The target was a thioesterase domain-containing protein from Nitrobacteraceae.

Target sequence: MTGLSEARADVPPGAQLLGREWLGFDGEVTSIRFEAKPSFTNRHGTIQGGFLAAMLDSATGLGALAALPATQTVITKTLATRFLKPARTGPITAKAKVLSQTGRDMIVEADLIDAENVTVATATAELRILDKR

Starting nanobody, numbered sequentially rather than by an antibody scheme: EVQLVESGGGLVQPGRSLTLSCAASGFTVEFYVMGWYRQAPGKQRELVAAIRVQNTYYADSVKGRFTISRDNAKNSIYLQMNSLRPEDTALYYCAAEPLESIGEYRYWGQGTQVTVSS

Every structure and every effect on binding described here was predicted by computer rather than measured.

The first design carried N55->V in the binder's CDR2, where the asparagine had hydrogen-bonded to the backbone of target A66 and rested against L68. What the substitution produced was tighter predicted binding, and this design became the baseline. The valine gave up the hydrogen bond but lay across target A67, L68 and P69, a nonpolar patch at the end of a helix that probably suited it better than it suited an amide. Elsewhere, binder F27 and T28 gained contacts with target E6 and S5, while CDR3 lost those with A9 and L62.

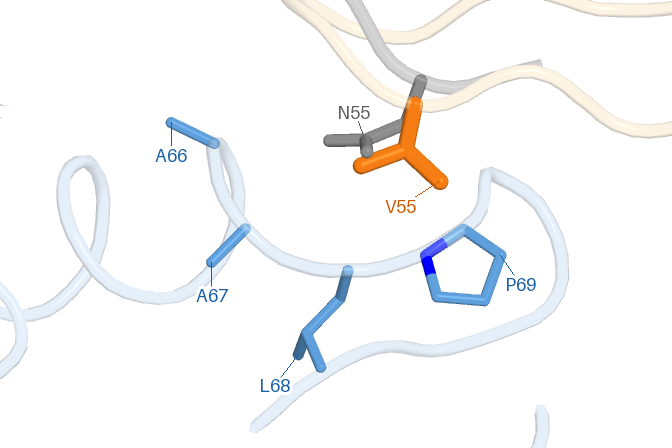
N55->V beside target A66, A67, L68 and P69, with the old side chain in gray, the new one in orange and target residues in blue. Here and below, any dashes link polar atoms that lie close in one sampled model; the text counts only contacts that most of the models share.

The next design combined F27->M in CDR1 with S101->K in CDR3. The phenylalanine had leaned on target E6, and the serine's backbone had hydrogen-bonded to target K132. Together, the changes decreased the binder's predicted affinity, and neither was kept. Neither new residue held a steady contact, and binder T28 and E30 lost hydrogen bonds to the target. A lysine near K132 may have been repelled, but the two effects could not be separated.

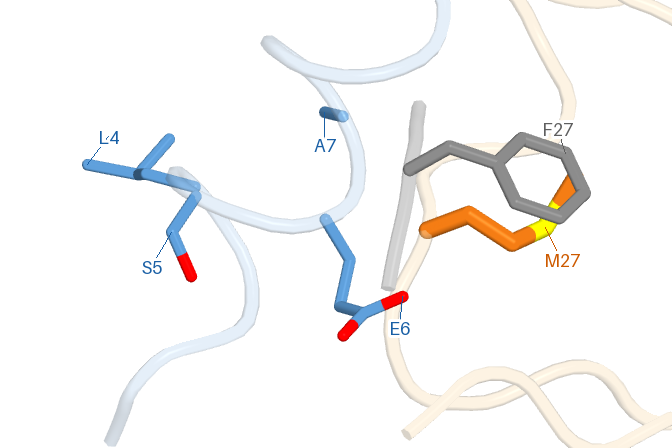
F27->M, shown with target L4, S5, E6 and A7.

F27->N changed the same phenylalanine alone, replacing the ring that touched target E6 with a small amide. Predicted binding went essentially nowhere, and the baseline stood. The asparagine only grazed target L4 and A7. Binder T28 lost its hold on target S5, while binder F31 and E100 picked up L4 and P12, so the ring appeared dispensable.

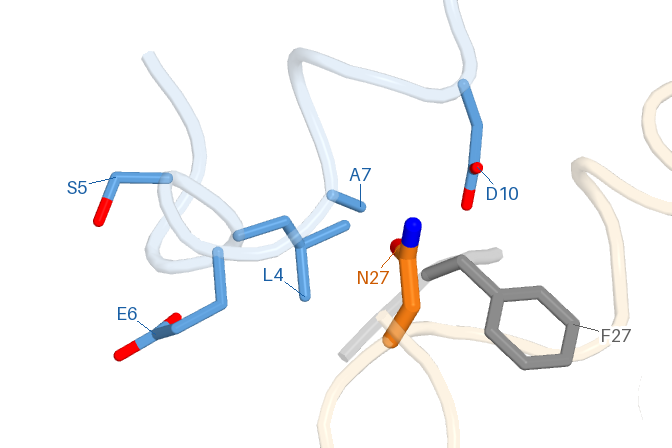
F27->N, shown with target L4 through A7 and D10.

R52->I removed a CDR2 arginine that had hydrogen-bonded to the backbone of target P69 and Q72 and lain against L65 and A70, despite the nearby positive charge of K132. The takeaway was that predicted binding deteriorated sharply, and the arginine stayed. The variant could not be placed reliably on the target, so its contacts were unknown. A short, branched hydrocarbon cannot donate hydrogen bonds to backbone carbonyls, which was the likely problem.

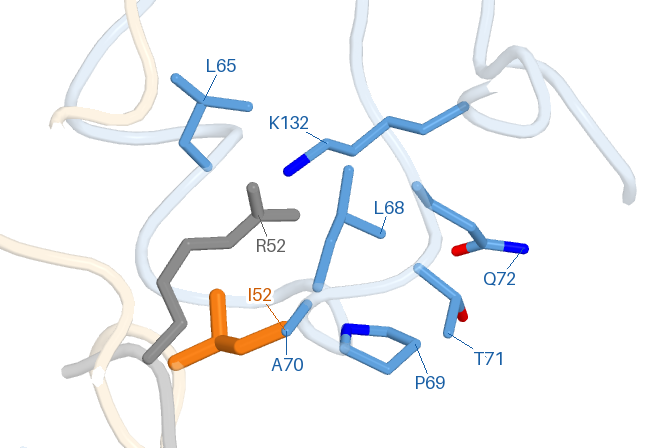
R52->I laid onto the baseline's pose, with target L65, L68 through Q72, and K132.

Y105->M replaced a CDR3 tyrosine that had both touched and hydrogen-bonded to target D10. In silico, the variant's affinity was on par with the baseline, which was retained. The methionine found no lasting partner, but binder R106 formed a salt bridge with D10, possibly making up for the loss.

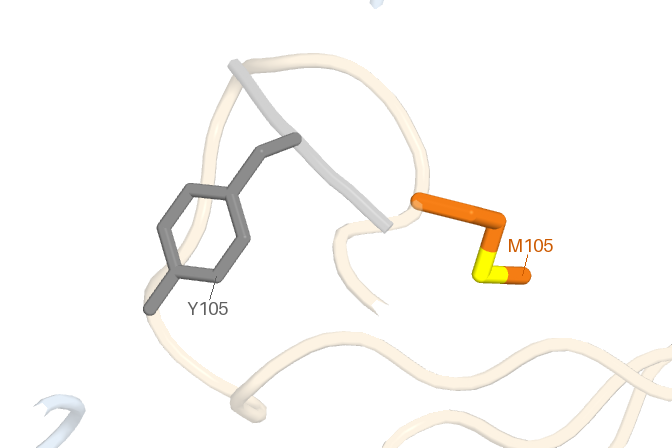
Y105->M, with the old binder laid onto the new pose and no target residue close enough to draw.

E100->D shortened a CDR3 acid that had formed a salt bridge with target R20, touched L62 and L65, and sat near the like charge of E6. It yielded a binder predicted to grip the target more firmly, and this became the baseline. The aspartate kept the salt bridge and remained near E6, but no longer touched the leucines, and binder F27 and E30 also lost contacts. The shorter side chain may have held the bridge at less cost in flexibility, though the contacts alone did not explain the gain.

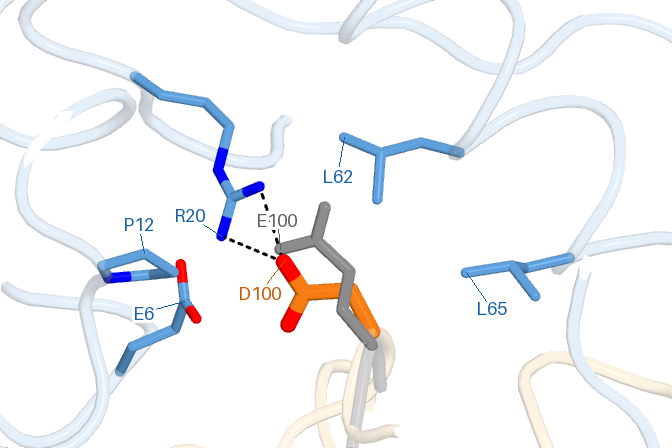
E100->D, shown with target E6, P12, R20, L62 and L65.

V53->F put an aromatic ring in CDR2 where valine had nestled against target F25 and A66. What it produced was far weaker predicted binding, and it was dropped. The ring reached target W22, L65 and A66, but the binder shifted, and its T28 and F31 came away from target S5. The site probably could not take that bulk in the original pose.

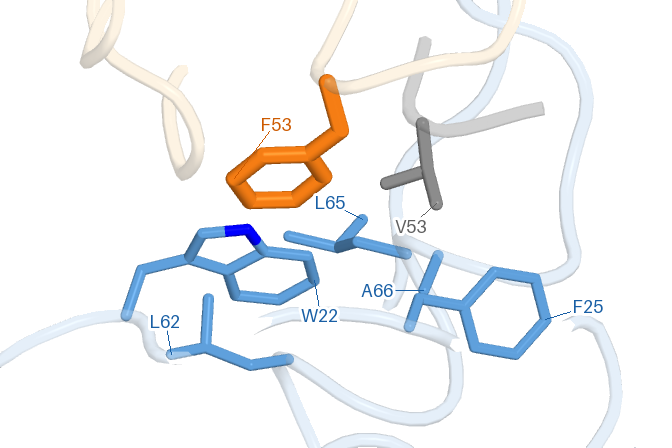
V53->F, shown with target W22, F25, L62, L65 and A66.

G26->Y added a large side chain at a CDR1 glycine that had only brushed target A7. The change did not appreciably alter the binder's computed affinity, and it was not carried forward. The tyrosine made no consistent contact, suggesting that this position lay outside the working interface.

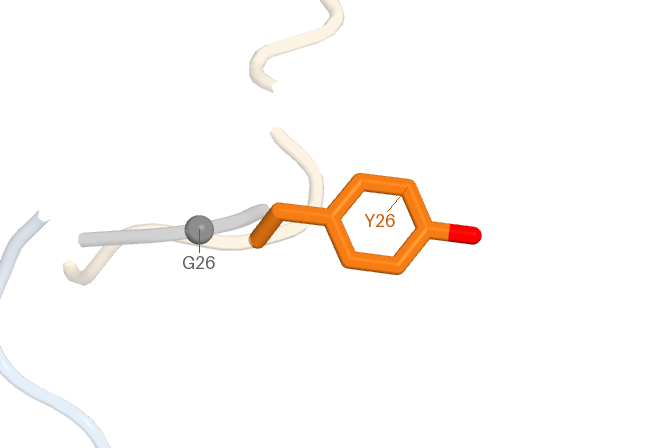
G26->Y, with no target residue close enough to draw.

P98->A replaced a CDR3 proline that had rested on target D10. This pushed predicted binding downward, so the proline stayed. The alanine made only glancing contact with target E6 and D10, although binder F27 regained its contact with E6. The proline ring probably supplied both packing surface and a useful restraint on the loop.

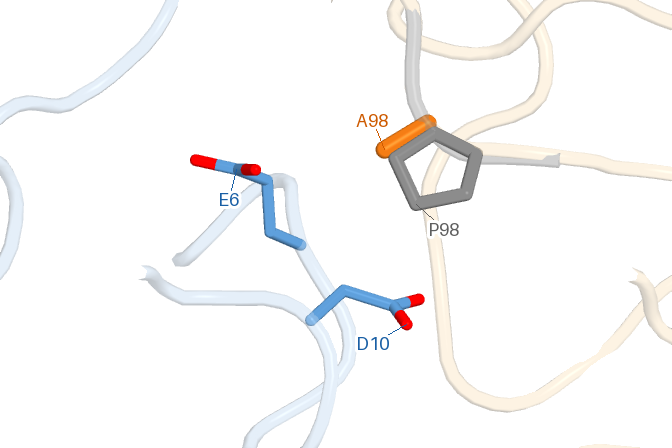
P98->A, shown with target E6 and D10.

V53->L exchanged the valine touching target F25 and A66 for an aliphatic side chain one carbon larger. The upshot was that modelled binding deteriorated badly, and the baseline was unchanged. The leucine met target W22 and L65 instead, and the pose shifted. Binder Q54 and R106 gained hydrogen bonds to the target backbone, but T28 and F31 again lost target S5. The resemblance to the phenylalanine design pointed to size, more than aromaticity, as the problem.

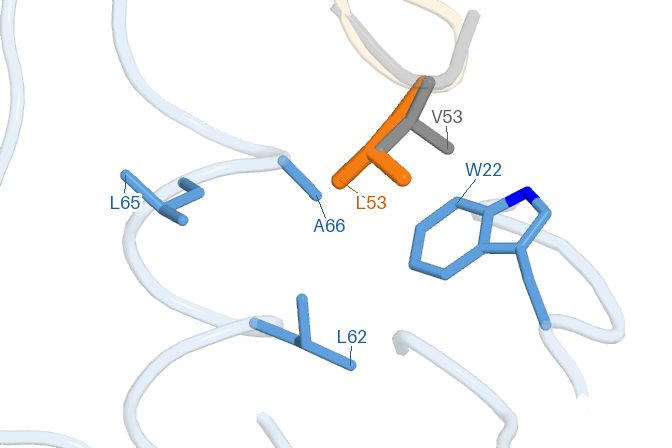
V53->L, with the old binder laid onto the new pose beside target W22, L62, L65 and A66.

V55->P altered the CDR2 valine that spanned target A67, L68 and P69. In silico, affinity declined steeply relative to the baseline, and valine was kept. The proline touched only L68, and new CDR1 contacts with target L4 and E6 did not compensate. It covered less of the patch, and its constrained backbone may also have distorted the turn.

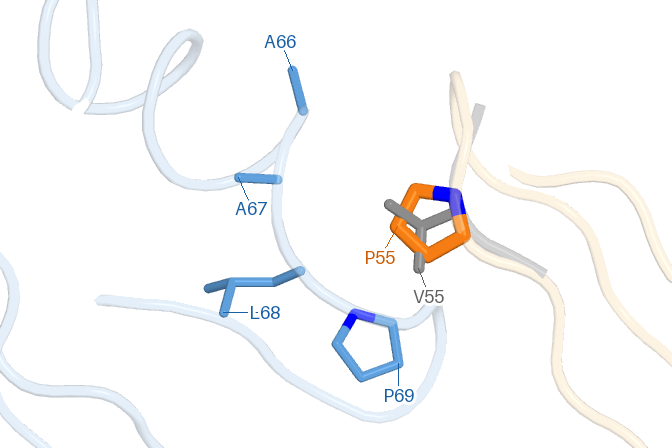
V55->P, shown with target A66, A67, L68 and P69.

R52->M put a flexible, uncharged chain in place of the arginine, which in this baseline hydrogen-bonded to the backbone of target L65, P69 and Q72 and lay against L65 and A70. It yielded a binder expected to grip far less firmly, and it was discarded. The methionine touched P69 and A70 but made none of those hydrogen bonds, and binder V55 and Y57 lost target A67 and T71. Taken with the isoleucine result, this suggested that the arginine's hydrogen bonds outweighed any repulsion from target K132.

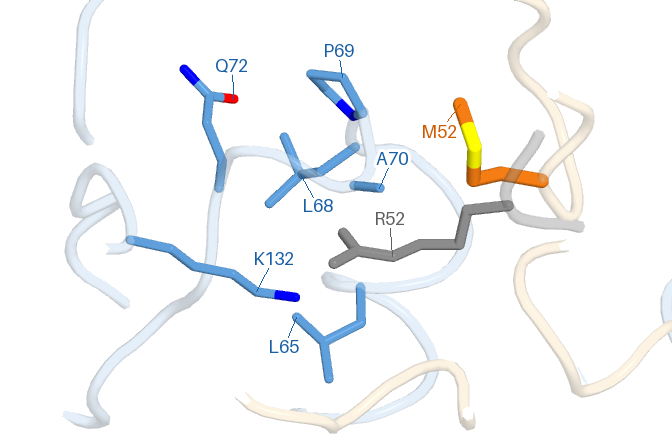
R52->M, shown with target L65, L68, P69, A70, Q72 and K132.

G103->A added a methyl group to a CDR3 glycine that had scarcely reached target K132. What it produced was weaker predicted binding, so the glycine remained. The alanine had no steady target contact. Although CDR1 gained some contacts, binder Y105 lost target D10, and binder R52 lost its hydrogen bond to L65. The effect seemed indirect, perhaps because glycine allowed a loop shape that alanine disfavored.

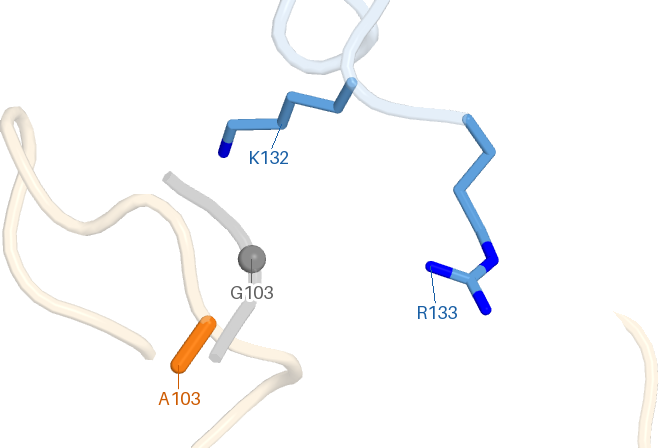
G103->A, shown with target K132 and R133.

Another design paired T28->F in CDR1 with V53->Y in CDR2. The threonine had touched target S5 and shared a backbone hydrogen bond with it, while the valine had sat against target F25 and A66. The pair pushed computed binding far downward and was set aside. Binder F28 lay against target M1, L4 and S5 without that hydrogen bond, and Y53 hydrogen-bonded to target W22 while touching W22, F25 and A66. These contacts did not explain the drop. Bulk at position 53 was a plausible cause given the earlier designs, but neither substitution was tested alone.

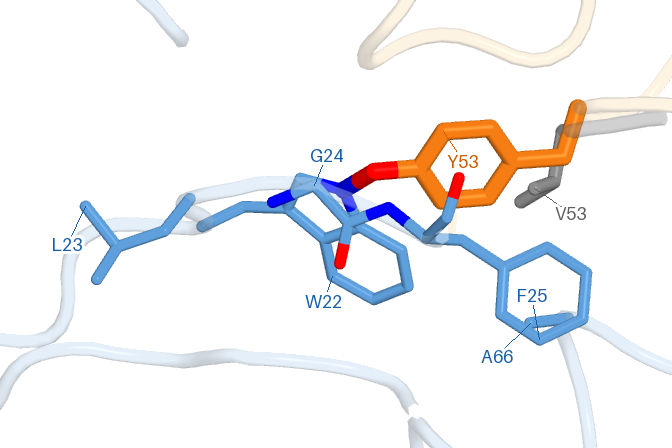
V53->Y, shown with target W22, L23, G24, F25 and A66.

F27->I was combined with V53->A. In this baseline, the phenylalanine only skimmed target S5 and A7, and the valine touched target F25 and A66. Together, the changes increased the binder's predicted affinity, and both were kept. The isoleucine made faint contact with target A7 and D10, and the alanine retained both of the valine's partners. Binder F31 and L99 gained contact with target F25, and binder Q54 traded packing against F25 for a hydrogen bond to its backbone, while T28 lost its hydrogen bond to target S5. A smaller residue at 53 may have let the loops close around F25, though neither substitution could be credited separately.

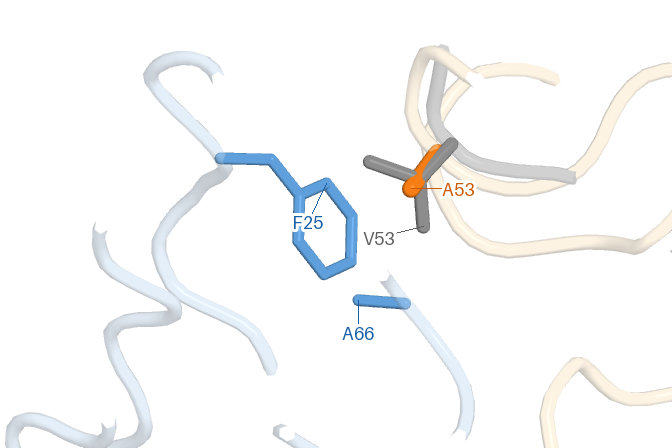
V53->A, shown with target F25 and A66.

That design was the best overall. It carried F27->I, V53->A, N55->V and E100->D, had a confidently modelled interface, and was predicted to bind far better than the starting nanobody.

Final sequence: EVQLVESGGGLVQPGRSLTLSCAASGITVEFYVMGWYRQAPGKQRELVAAIRAQVTYYADSVKGRFTISRDNAKNSIYLQMNSLRPEDTALYYCAAEPLDSIGEYRYWGQGTQVTVSS

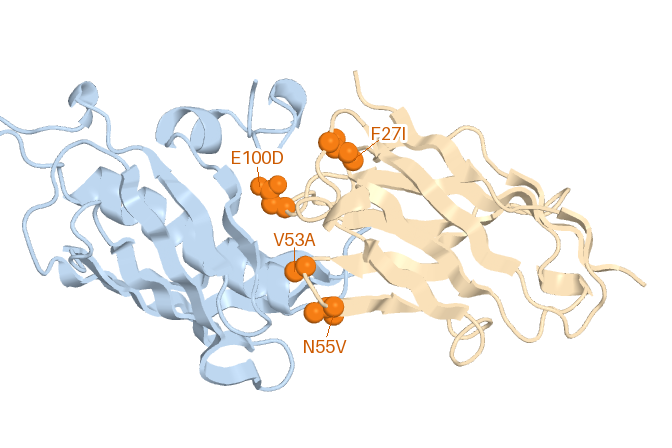
The whole final complex, with the target in pale blue, the binder in pale orange and the side chains that differ from the start as orange spheres.

Against this target, the predictions favored a closely fitted CDR2. That meant arginine at binder position 52 to hydrogen-bond with the target backbone between L65 and Q72, a small nonpolar residue at 53 against target F25 and A66, and valine at 55 across target A67 to P69. In CDR3, they favored proline at 98, glycine at 103 and aspartate over glutamate at 100, opposite target R20.

The rest of the modelled interface included binder F31 and L99 on target W22 and F25, binder Y57 on T71, binder E97 paired with K132, and binder Y32 and Y107 hydrogen-bonded to D10. None of these was varied, so their importance was inferred from contacts alone. Binder positions 26, 27 and 105 each tolerated a single substitution without benefit. The predictions weighed most heavily against replacing R52 with a hydrophobic residue, placing proline at 55, or going larger than valine at 53.